Interviewer: The target is a DUF5348 domain-containing protein from Geobacteraceae, possibly a single domain of it: MNMEKLDVQTYSGFKADERPVSFSLGERSLQVREIVDRWYDVDHNYYKVLADDGKSYLLRHDLNADAWELVETNAGD

The starting binder is a nanobody, numbered sequentially along its chain: QVQLQESGGGLVQAGGSLRLSCAASGSLFGLQQMGWYRQAPGKQRELVAAINNGGSTFYANSVKGRFTISRDNAANTVYLQMNSLKPEDTAVYYCNVVIEIAPGDLENYWGQGTQVTVSS

Predicted structure:
Amino acid sequence: MNMEKLDVQTYSGFKADERPVSFSLGERSLQVREIVDRWYDVDHNYYKVLADDGKSYLLRHDLNADAWELVETNAGD
Amino acid sequence: QVQLQESGGGLVQAGGSLRLSCAASGSLFGLQQMGWYRQAPGKQRELVAAINNGGSTFYANSVKGRFTISRDNAANTVYLQMNSLKPEDTAVYYCNVVIEIAPGDLENYWGQGTQVTVSS
Repeated sequence: MNMEKLDVQTYSGFKADERPVSFSLGERSLQVREIVDRWYDVDHNYYKVLADDGKSYLLRHDLNADAWELVETNAGD
Repeated sequence: QVQLQESGGGLVQAGGSLRLSCAASGSLFGLQQMGWYRQAPGKQRELVAAINNGGSTFYANSVKGRFTISRDNAANTVYLQMNSLKPEDTAVYYCNVVIEIAPGDLENYWGQGTQVTVSS
């Protein structure tokens, strides 16, 4: 209802820096074209991504649950 | 060792404005982000606003359009301009910096807190 858990594919590089590469919204699969920005919270990491549908999404990684959430879907806000 | 000194809190009527300042000093190598958290009585500390090294800003939904974070890189100082204040903004506001002390290894530093009280 109000929790939109995401299925996110990630890449972890040499420095164990996990980053999103794709995600699913319902039945739609979206590729991350660009990670535009990121911010840190104590228990959450935020990623603003540009997806291949031309829209921006704010994704949040809950570090304790190792789960991803969609926070915002507004392009360019 | 990082030290953070907040200022600018106080008592203000609803609809009013306050500007918080936080000066960072000490070992700031690896600084990734500066920001503001708040904690109201009986609630968990929550991120209010952040500004990263690229100058991009993040805001909690509850403060968007009313609060503005900014940074003076030369002075290692972060500001929070709080407009259109509401009683629910009443909290202790904490300055925060995030430092990458090793690749992928982040450490958080906190100020002492400054009280903001918004009366109806």

Where do they meet?

Designer: Mainly along the target's strand from Asp37 to Asp41, plus Val42 and Tyr46. The binder's CDR2 covers the target's Asp37 and Trp39, CDR1 and CDR3 meet Tyr40, and the framework lies against Asp41 and Val42. All structures and outcomes here are computed, with no experimental confirmation.

Interviewer: The first step swaps serine 56 to aspartate and leucine 106 to isoleucine. Ser56 hydrogen-bonds to the target's Asp37 and Trp39, and Leu106 rests on its Tyr40. What would you expect?

Designer: Weaker binding, likely. Ile106 still meets Tyr40, but Asp56 puts a negative charge beside Asp37. Repulsion is plausible, though either swap could contribute.

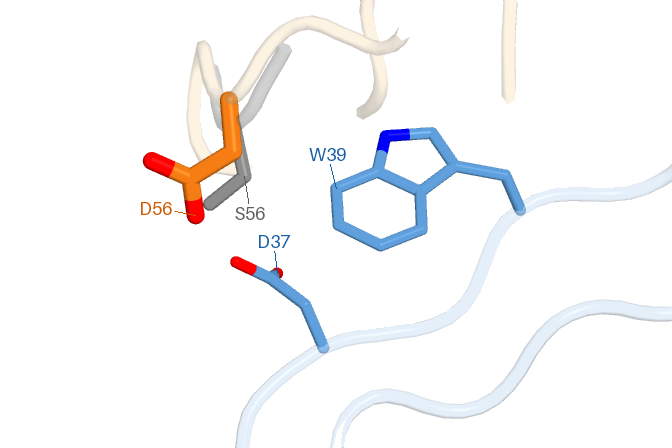
Serine 56 to aspartate near Asp37 and Trp39, with the old side chain gray, the new one orange and target residues blue. Dashes in these pictures mark polar contacts in a single prediction; a bond that most other predictions lack is treated as absent in the text.

Interviewer: Next, asparagine 52 to arginine and phenylalanine 58 to leucine. Asn52 hydrogen-bonds to the target's Asp37 and Arg38 backbone, and touches Trp39. Phe58 lies against Trp39 and Tyr46. Would binding remain the same?

Designer: No, it is predicted to decrease. Arg52 forms a salt bridge with Asp37, and the binder's Leu58 keeps the aromatic contacts while reaching the target's Leu58. The contacts don't explain the loss.

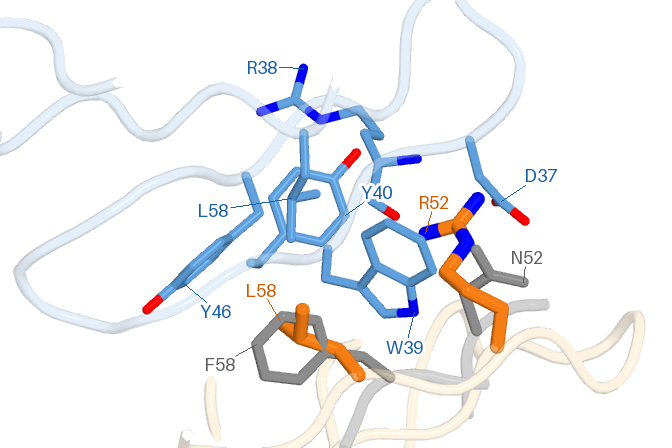
Asparagine 52 to arginine and phenylalanine 58 to leucine, with the target's Asp37, Arg38, Trp39, Tyr46 and Leu58.

Interviewer: What verdict would you give valine 98 to glutamine with leucine 106 to isoleucine? Both original residues press on the target's Tyr40.

Designer: Very unfavourable; predicted binding falls sharply, and no reliable complex emerges. A polar amide may suit that ring poorly, but the swaps aren't separated.

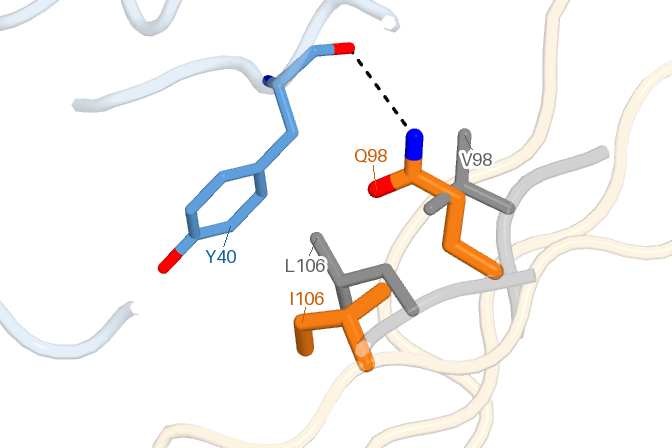
Valine 98 to glutamine and leucine 106 to isoleucine, beside the target's Tyr40.

Interviewer: Could asparagine 52 to serine alone, changing the partner of the target's Asp37, Arg38 and Trp39, cost the binder some grip?

Designer: Yes, the modelled grip loosens greatly, and the binder's placement becomes uncertain. Serine is probably too short to bridge Asp37 and the Arg38 backbone as the amide does.

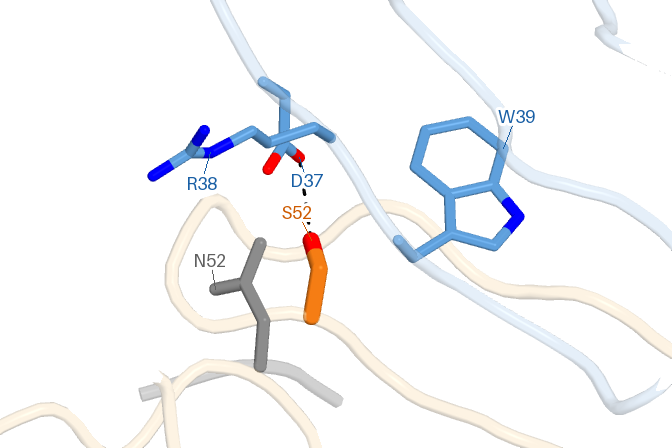
Asparagine 52 to serine, with the target's Asp37, Arg38 and Trp39.

Interviewer: Gly104 in CDR3 has no consistent partner. What would you expect from glycine 104 to aspartate?

Designer: Roughly unchanged predicted binding, so it isn't kept. Asp104 touches the target's Ala16 and hydrogen-bonds to the Asp17 backbone, but such peripheral contacts seem to add little.

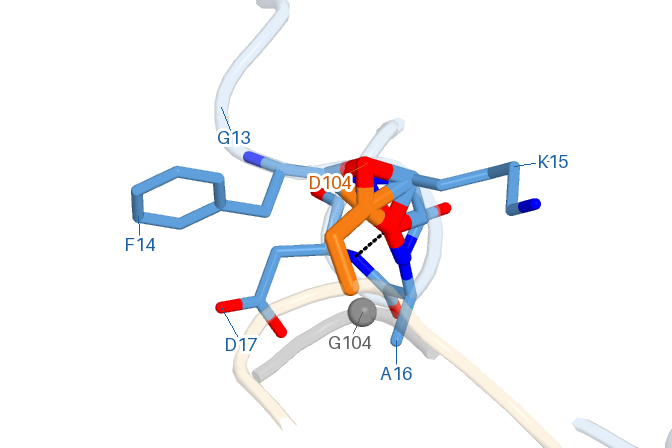
Glycine 104 to aspartate, beside the target's stretch from Gly13 to Asp17.

Interviewer: Take asparagine 52 to tyrosine with threonine 57 to valine. Asn52 bridges the target's Asp37 and Arg38, while Thr57 only grazes Trp39. Would binding hold steady?

Designer: No, it is predicted to drop steeply, with no trustworthy docking. A rigid ring probably cannot reproduce the amide's bonds, though Val57 may share the blame.

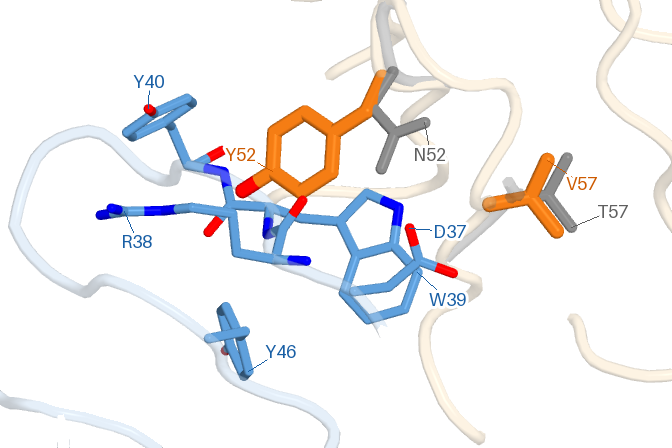
Asparagine 52 to tyrosine and threonine 57 to valine, overlaid on the earlier pose near the target's Asp37, Arg38 and Trp39.

Interviewer: And your verdict on asparagine 52 to glutamine with threonine 57 to leucine, at those same contacts?

Designer: Strongly unfavourable in the prediction, which finds no settled arrangement. Glutamine keeps the amide but extends it by a carbon, so geometry may matter as much as chemistry. Leu57's share is unknown.

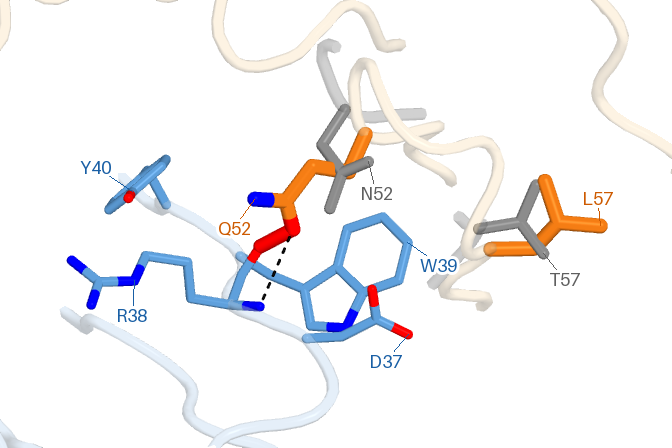
Asparagine 52 to glutamine and threonine 57 to leucine, with the target's Asp37 through Tyr40.

Interviewer: Ala50 brushes the target's Trp39, and Asn108 its Val42. Could alanine 50 to tryptophan with asparagine 108 to alanine cost some grip?

Designer: Yes, a great deal of the predicted grip, leaving the binding mode unresolved. There may be no room for a tryptophan against Trp39, although Ala108 could also matter.

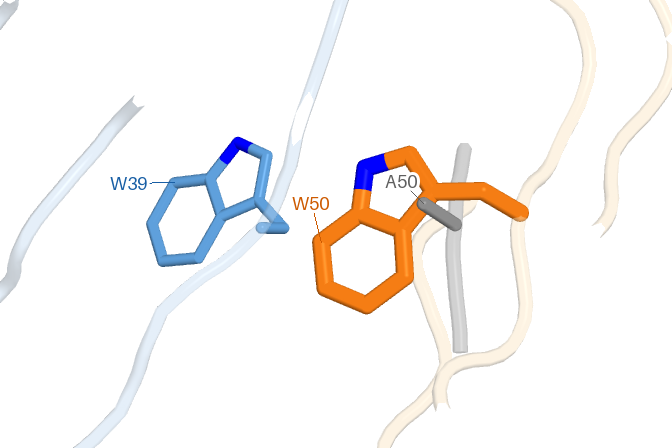
Alanine 50 to tryptophan, next to the target's Trp39.

Interviewer: What about threonine 57 to isoleucine with phenylalanine 58 to tyrosine? Thr57 skims the target's Trp39, and Phe58 sits on Trp39 and Tyr46.

Designer: Expect weaker binding. The contacts stay essentially the same and offer no explanation. Possibly the added hydroxyl is unwelcome in that hydrophobic patch.

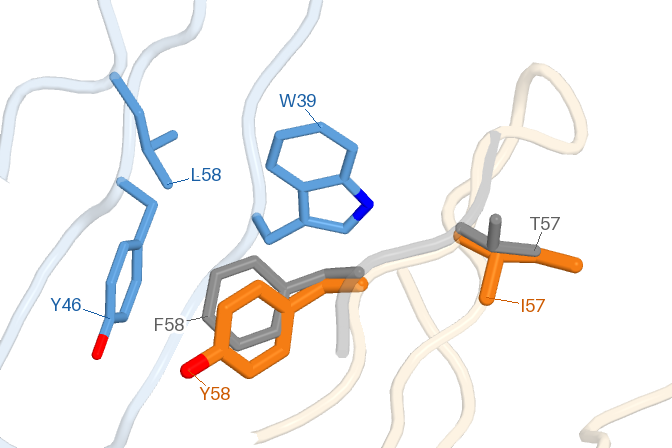
Phenylalanine 58 to tyrosine and threonine 57 to isoleucine, with the target's Trp39, Tyr46 and Leu58.

Interviewer: If glycine 104 to tyrosine, at that unengaged CDR3 position, were the only difference from the parent sequence, would binding remain the same?

Designer: Yes, about the same by prediction, and the parent stays. Tyr104 lies on the target's Ala16 and Asp17, and the binder's Gln32 reaches Tyr40. As with aspartate, extra contact here apparently counts for little.

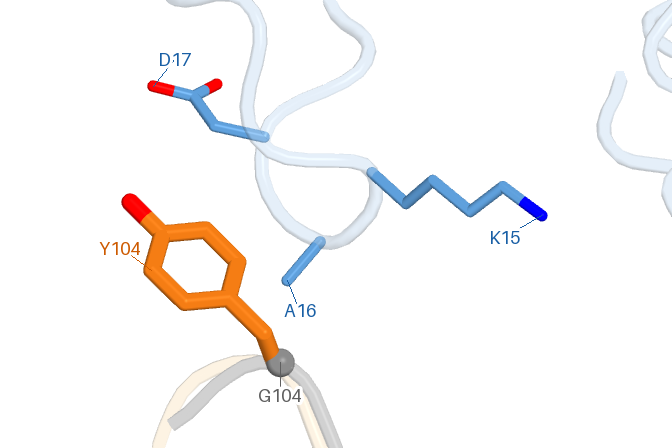
Glycine 104 to tyrosine, with the target's Lys15, Ala16 and Asp17.

Interviewer: How do you judge glutamine 33 to lysine with threonine 57 to asparagine? Gln33 nestles against the target's Trp39 and Tyr40, hydrogen-bonding to the latter's backbone. Thr57 is marginal.

Designer: Very unfavourable; computed binding plunges and no dependable pose remains. Lysine probably replaces that neutral amide poorly between aromatic rings, but Asn57 is not ruled out.

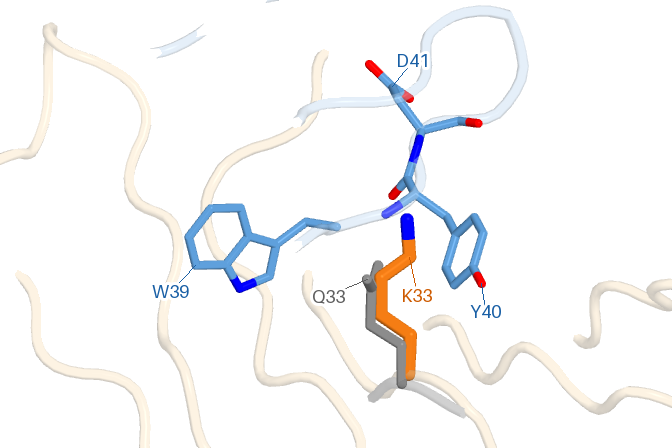
Glutamine 33 to lysine, overlaid on the earlier pose with the target's Trp39, Tyr40 and Asp41.

Interviewer: Ser56 touches and hydrogen-bonds to both Asp37 and Trp39 on the target. Could serine 56 to glycine loosen the grip?

Designer: No, the predicted grip tightens, and this becomes the parent sequence. The Asp37 bond goes, the backbone bond to Trp39 stays, and the binder's Pro103 now meets the target's Phe14. Glycine can adopt backbone angles that strain other residues, which may let the loop sit better.

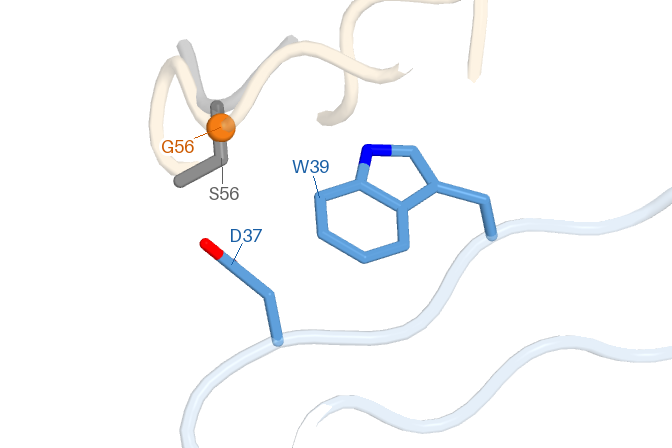
Serine 56 to glycine, with the target's Asp37 and Trp39.

Interviewer: On that parent, what would you expect from asparagine 52 to threonine with glycine 104 to glutamine? Asn52 holds the target's Asp37 and Arg38, and Gly104 just brushes Phe14.

Designer: Much weaker predicted binding, without a credible pose. Position 104 has tolerated other swaps, so I suspect threonine, which like serine is short and lacks the amide.

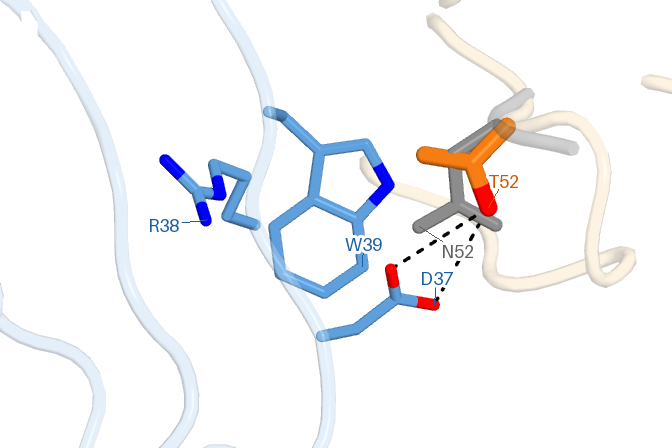
Asparagine 52 to threonine, with the target's Asp37, Arg38 and Trp39.

Interviewer: Now alanine 50 to valine with asparagine 108 to phenylalanine. Ala50 hardly reaches the target's Trp39, and Asn108 currently has no stable contact. Would binding stay level?

Designer: No, it is predicted to increase, and both carry forward. Val50 packs against Trp39, and Phe108 covers the target's Tyr40, Asp41 and Val42, though the binder's Tyr37 lets go of Val42. Valine may fill a gap too small for tryptophan while the ring buries more surface, but neither earns sole credit.

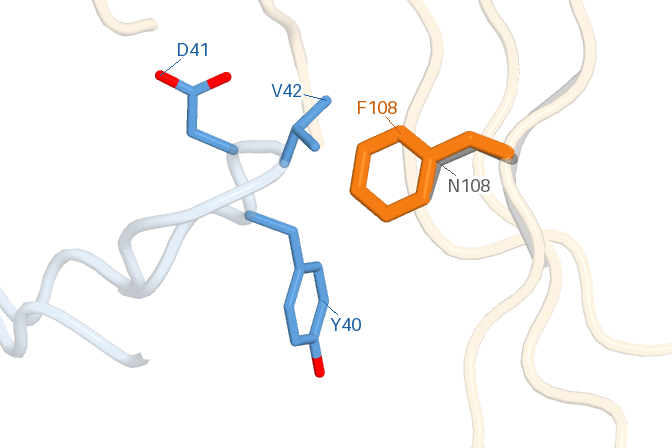
Asparagine 108 to phenylalanine, with the target's Tyr40, Asp41 and Val42.

Interviewer: Your verdict on glycine 56 to arginine with leucine 106 to phenylalanine? Gly56 bonds through its backbone to the target's Trp39, and Leu106 leans on Tyr40.

Designer: Unfavourable; modelled binding goes down. Arg56 gains a salt bridge with Asp37, Phe106 stays on Tyr40, and the binder's Tyr37 touches Val42 again. Losing glycine's flexibility may outweigh all that, or Phe106 may fit less well.

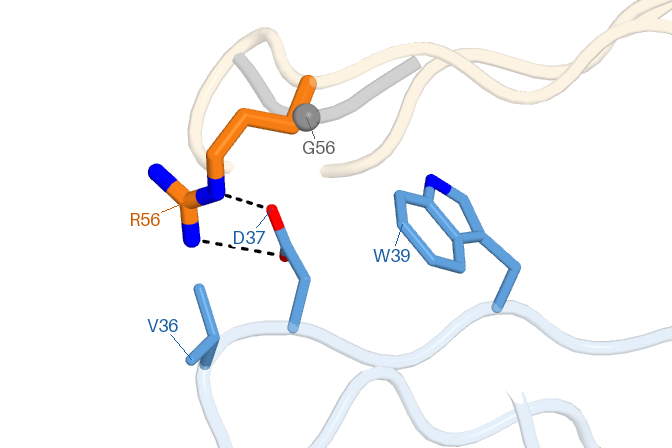
Glycine 56 to arginine, with the target's Val36, Asp37 and Trp39.

Interviewer: Could threonine 57 to tryptophan with phenylalanine 58 to leucine cost some grip? Thr57 still only grazes the target's Trp39, while Phe58 contacts its Trp39, Tyr46 and Leu58.

Designer: No, the computed grip tightens, giving a new parent sequence. Trp57 lies along the target's tail, Ala75 to Asp77, with a backbone-to-backbone hydrogen bond to Gly76. The binder's Leu58 keeps the old partners and adds Ala75. Its Tyr59 and Asn61 hydrogen-bond to the target's Asn74, while Phe108 leaves Tyr40. Securing the tail probably explains the gain. The same leucine fared worse alongside Arg52, so context may matter.

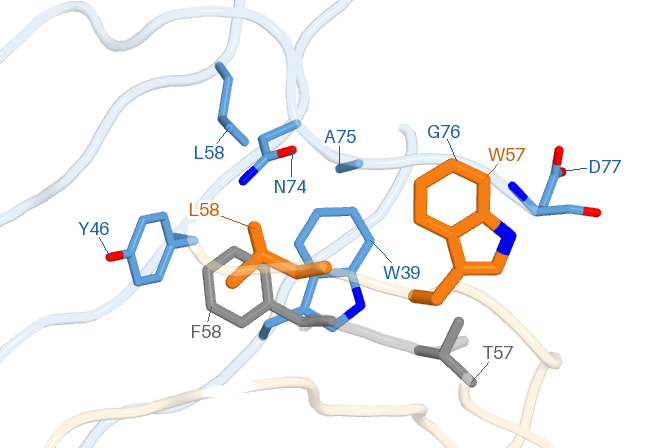
Phenylalanine 58 to leucine and threonine 57 to tryptophan, with the target's Trp39, Tyr46, Leu58 and Asn74 through Asp77.

Interviewer: Tyr59 now bonds through its backbone to the target's Asn74. What would you expect from tyrosine 59 to asparagine?

Designer: Expect roughly unchanged binding, so Tyr59 stays. The backbone bonds survive, which probably makes the side chain secondary. The binder's Trp57 picks up Asn74, while Asn61 and Lys64 lose hydrogen bonds to the tail.

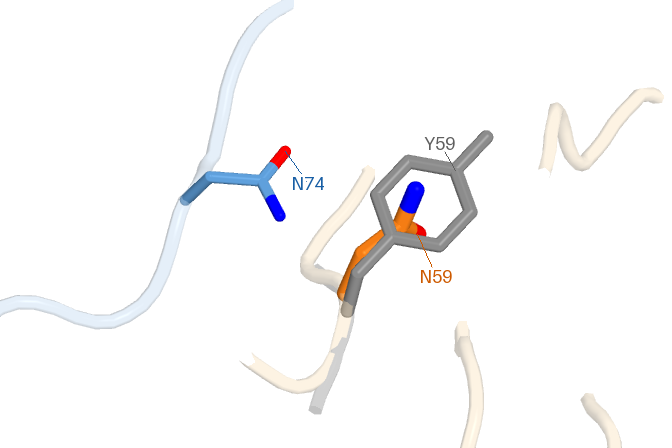
Tyrosine 59 to asparagine, beside the target's Asn74.

Interviewer: Consider glycine 56 to aspartate with leucine 106 to phenylalanine, where the parent meets the target's Trp39 and Tyr40 respectively. Would binding be unaffected?

Designer: No, it is predicted to fall sharply. Asp56 sits close to the target's Asp37 and Asp77, so repulsion likely adds to the loss of glycine. Phe106 and Phe108 both touch Tyr40, and the two chains' Leu58 residues part. Phe106 may contribute too.

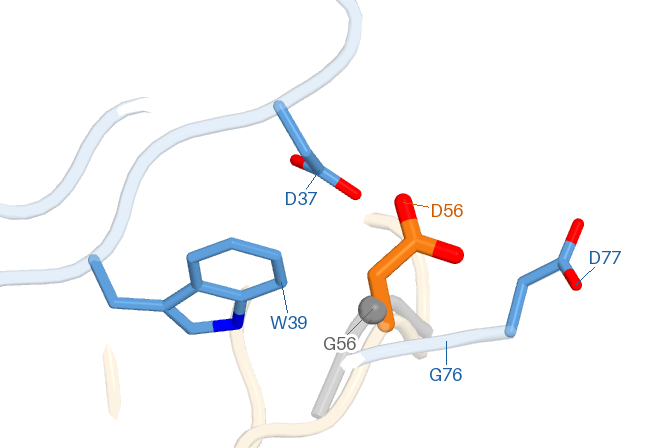
Glycine 56 to aspartate, with the target's Asp37, Trp39, Gly76 and Asp77.

Interviewer: What verdict for asparagine 52 to phenylalanine with leucine 58 to valine? Asn52 bridges the target's Asp37 and Arg38, and the binder's Leu58 touches the target's Trp39, Tyr46, Leu58 and Ala75.

Designer: Highly unfavourable; predicted binding drops far, and the complex cannot be placed reliably. Phenylalanine's side chain offers no hydrogen bonds and valine has less reach, so either could be responsible.

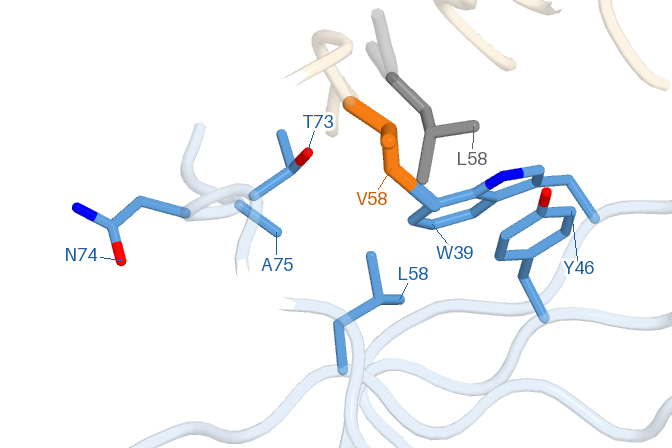
Leucine 58 to valine, with the target's Trp39, Tyr46, Leu58 and Thr73 through Ala75.

Interviewer: Which design comes out best overall?

Designer: The one carrying Val50, Gly56, Trp57, Leu58 and Phe108. It is predicted to bind far better than the start, with moderate confidence in its interface: QVQLQESGGGLVQAGGSLRLSCAASGSLFGLQQMGWYRQAPGKQRELVAVINNGGGWLYANSVKGRFTISRDNAANTVYLQMNSLKPEDTAVYYCNVVIEIAPGDLEFYWGQGTQVTVSS

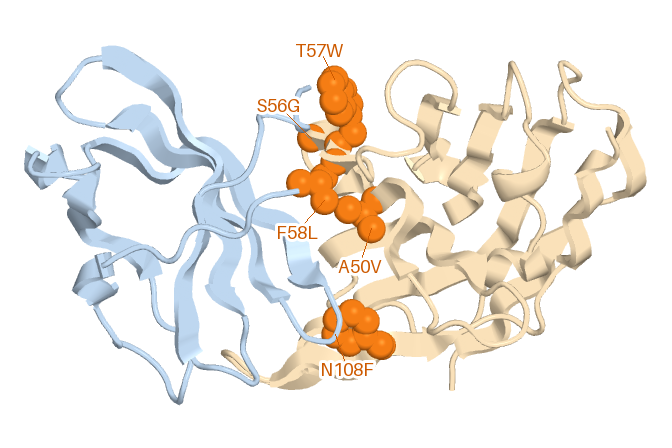
The whole final complex, with the target pale blue, the binder pale orange and side chains that differ from the start as orange spheres.

Interviewer: So what does this target want from a binder?

Designer: The predictions favor small, neutral amides along its exposed strand: Asn52 bridging the target's Asp37 and Arg38 backbone and, less directly shown, Gln33 at the Tyr40 backbone. Around the target's Trp39 and Tyr46 they favor moderately sized hydrophobic residues, Val50 and Leu58, with glycine at 56. Val98 and Leu106 cover the target's Tyr40, and the binder's Tyr37, Leu47, Phe108 and Trp110 cover Asp41 and Val42. A large aromatic at 57, with backbone bonds from 57 and 59, engages the target's tail. Support for Val50, Trp57, Leu58 and Phe108 comes only from paired swaps.

They disfavor replacing Asn52 and, with the same caveat about pairs, negative charge at 56, great bulk at 50 and polarity at 98. Neither salt bridge to Asp37 comes with a predicted gain, and the side chains at 59 and 104 seem to matter little.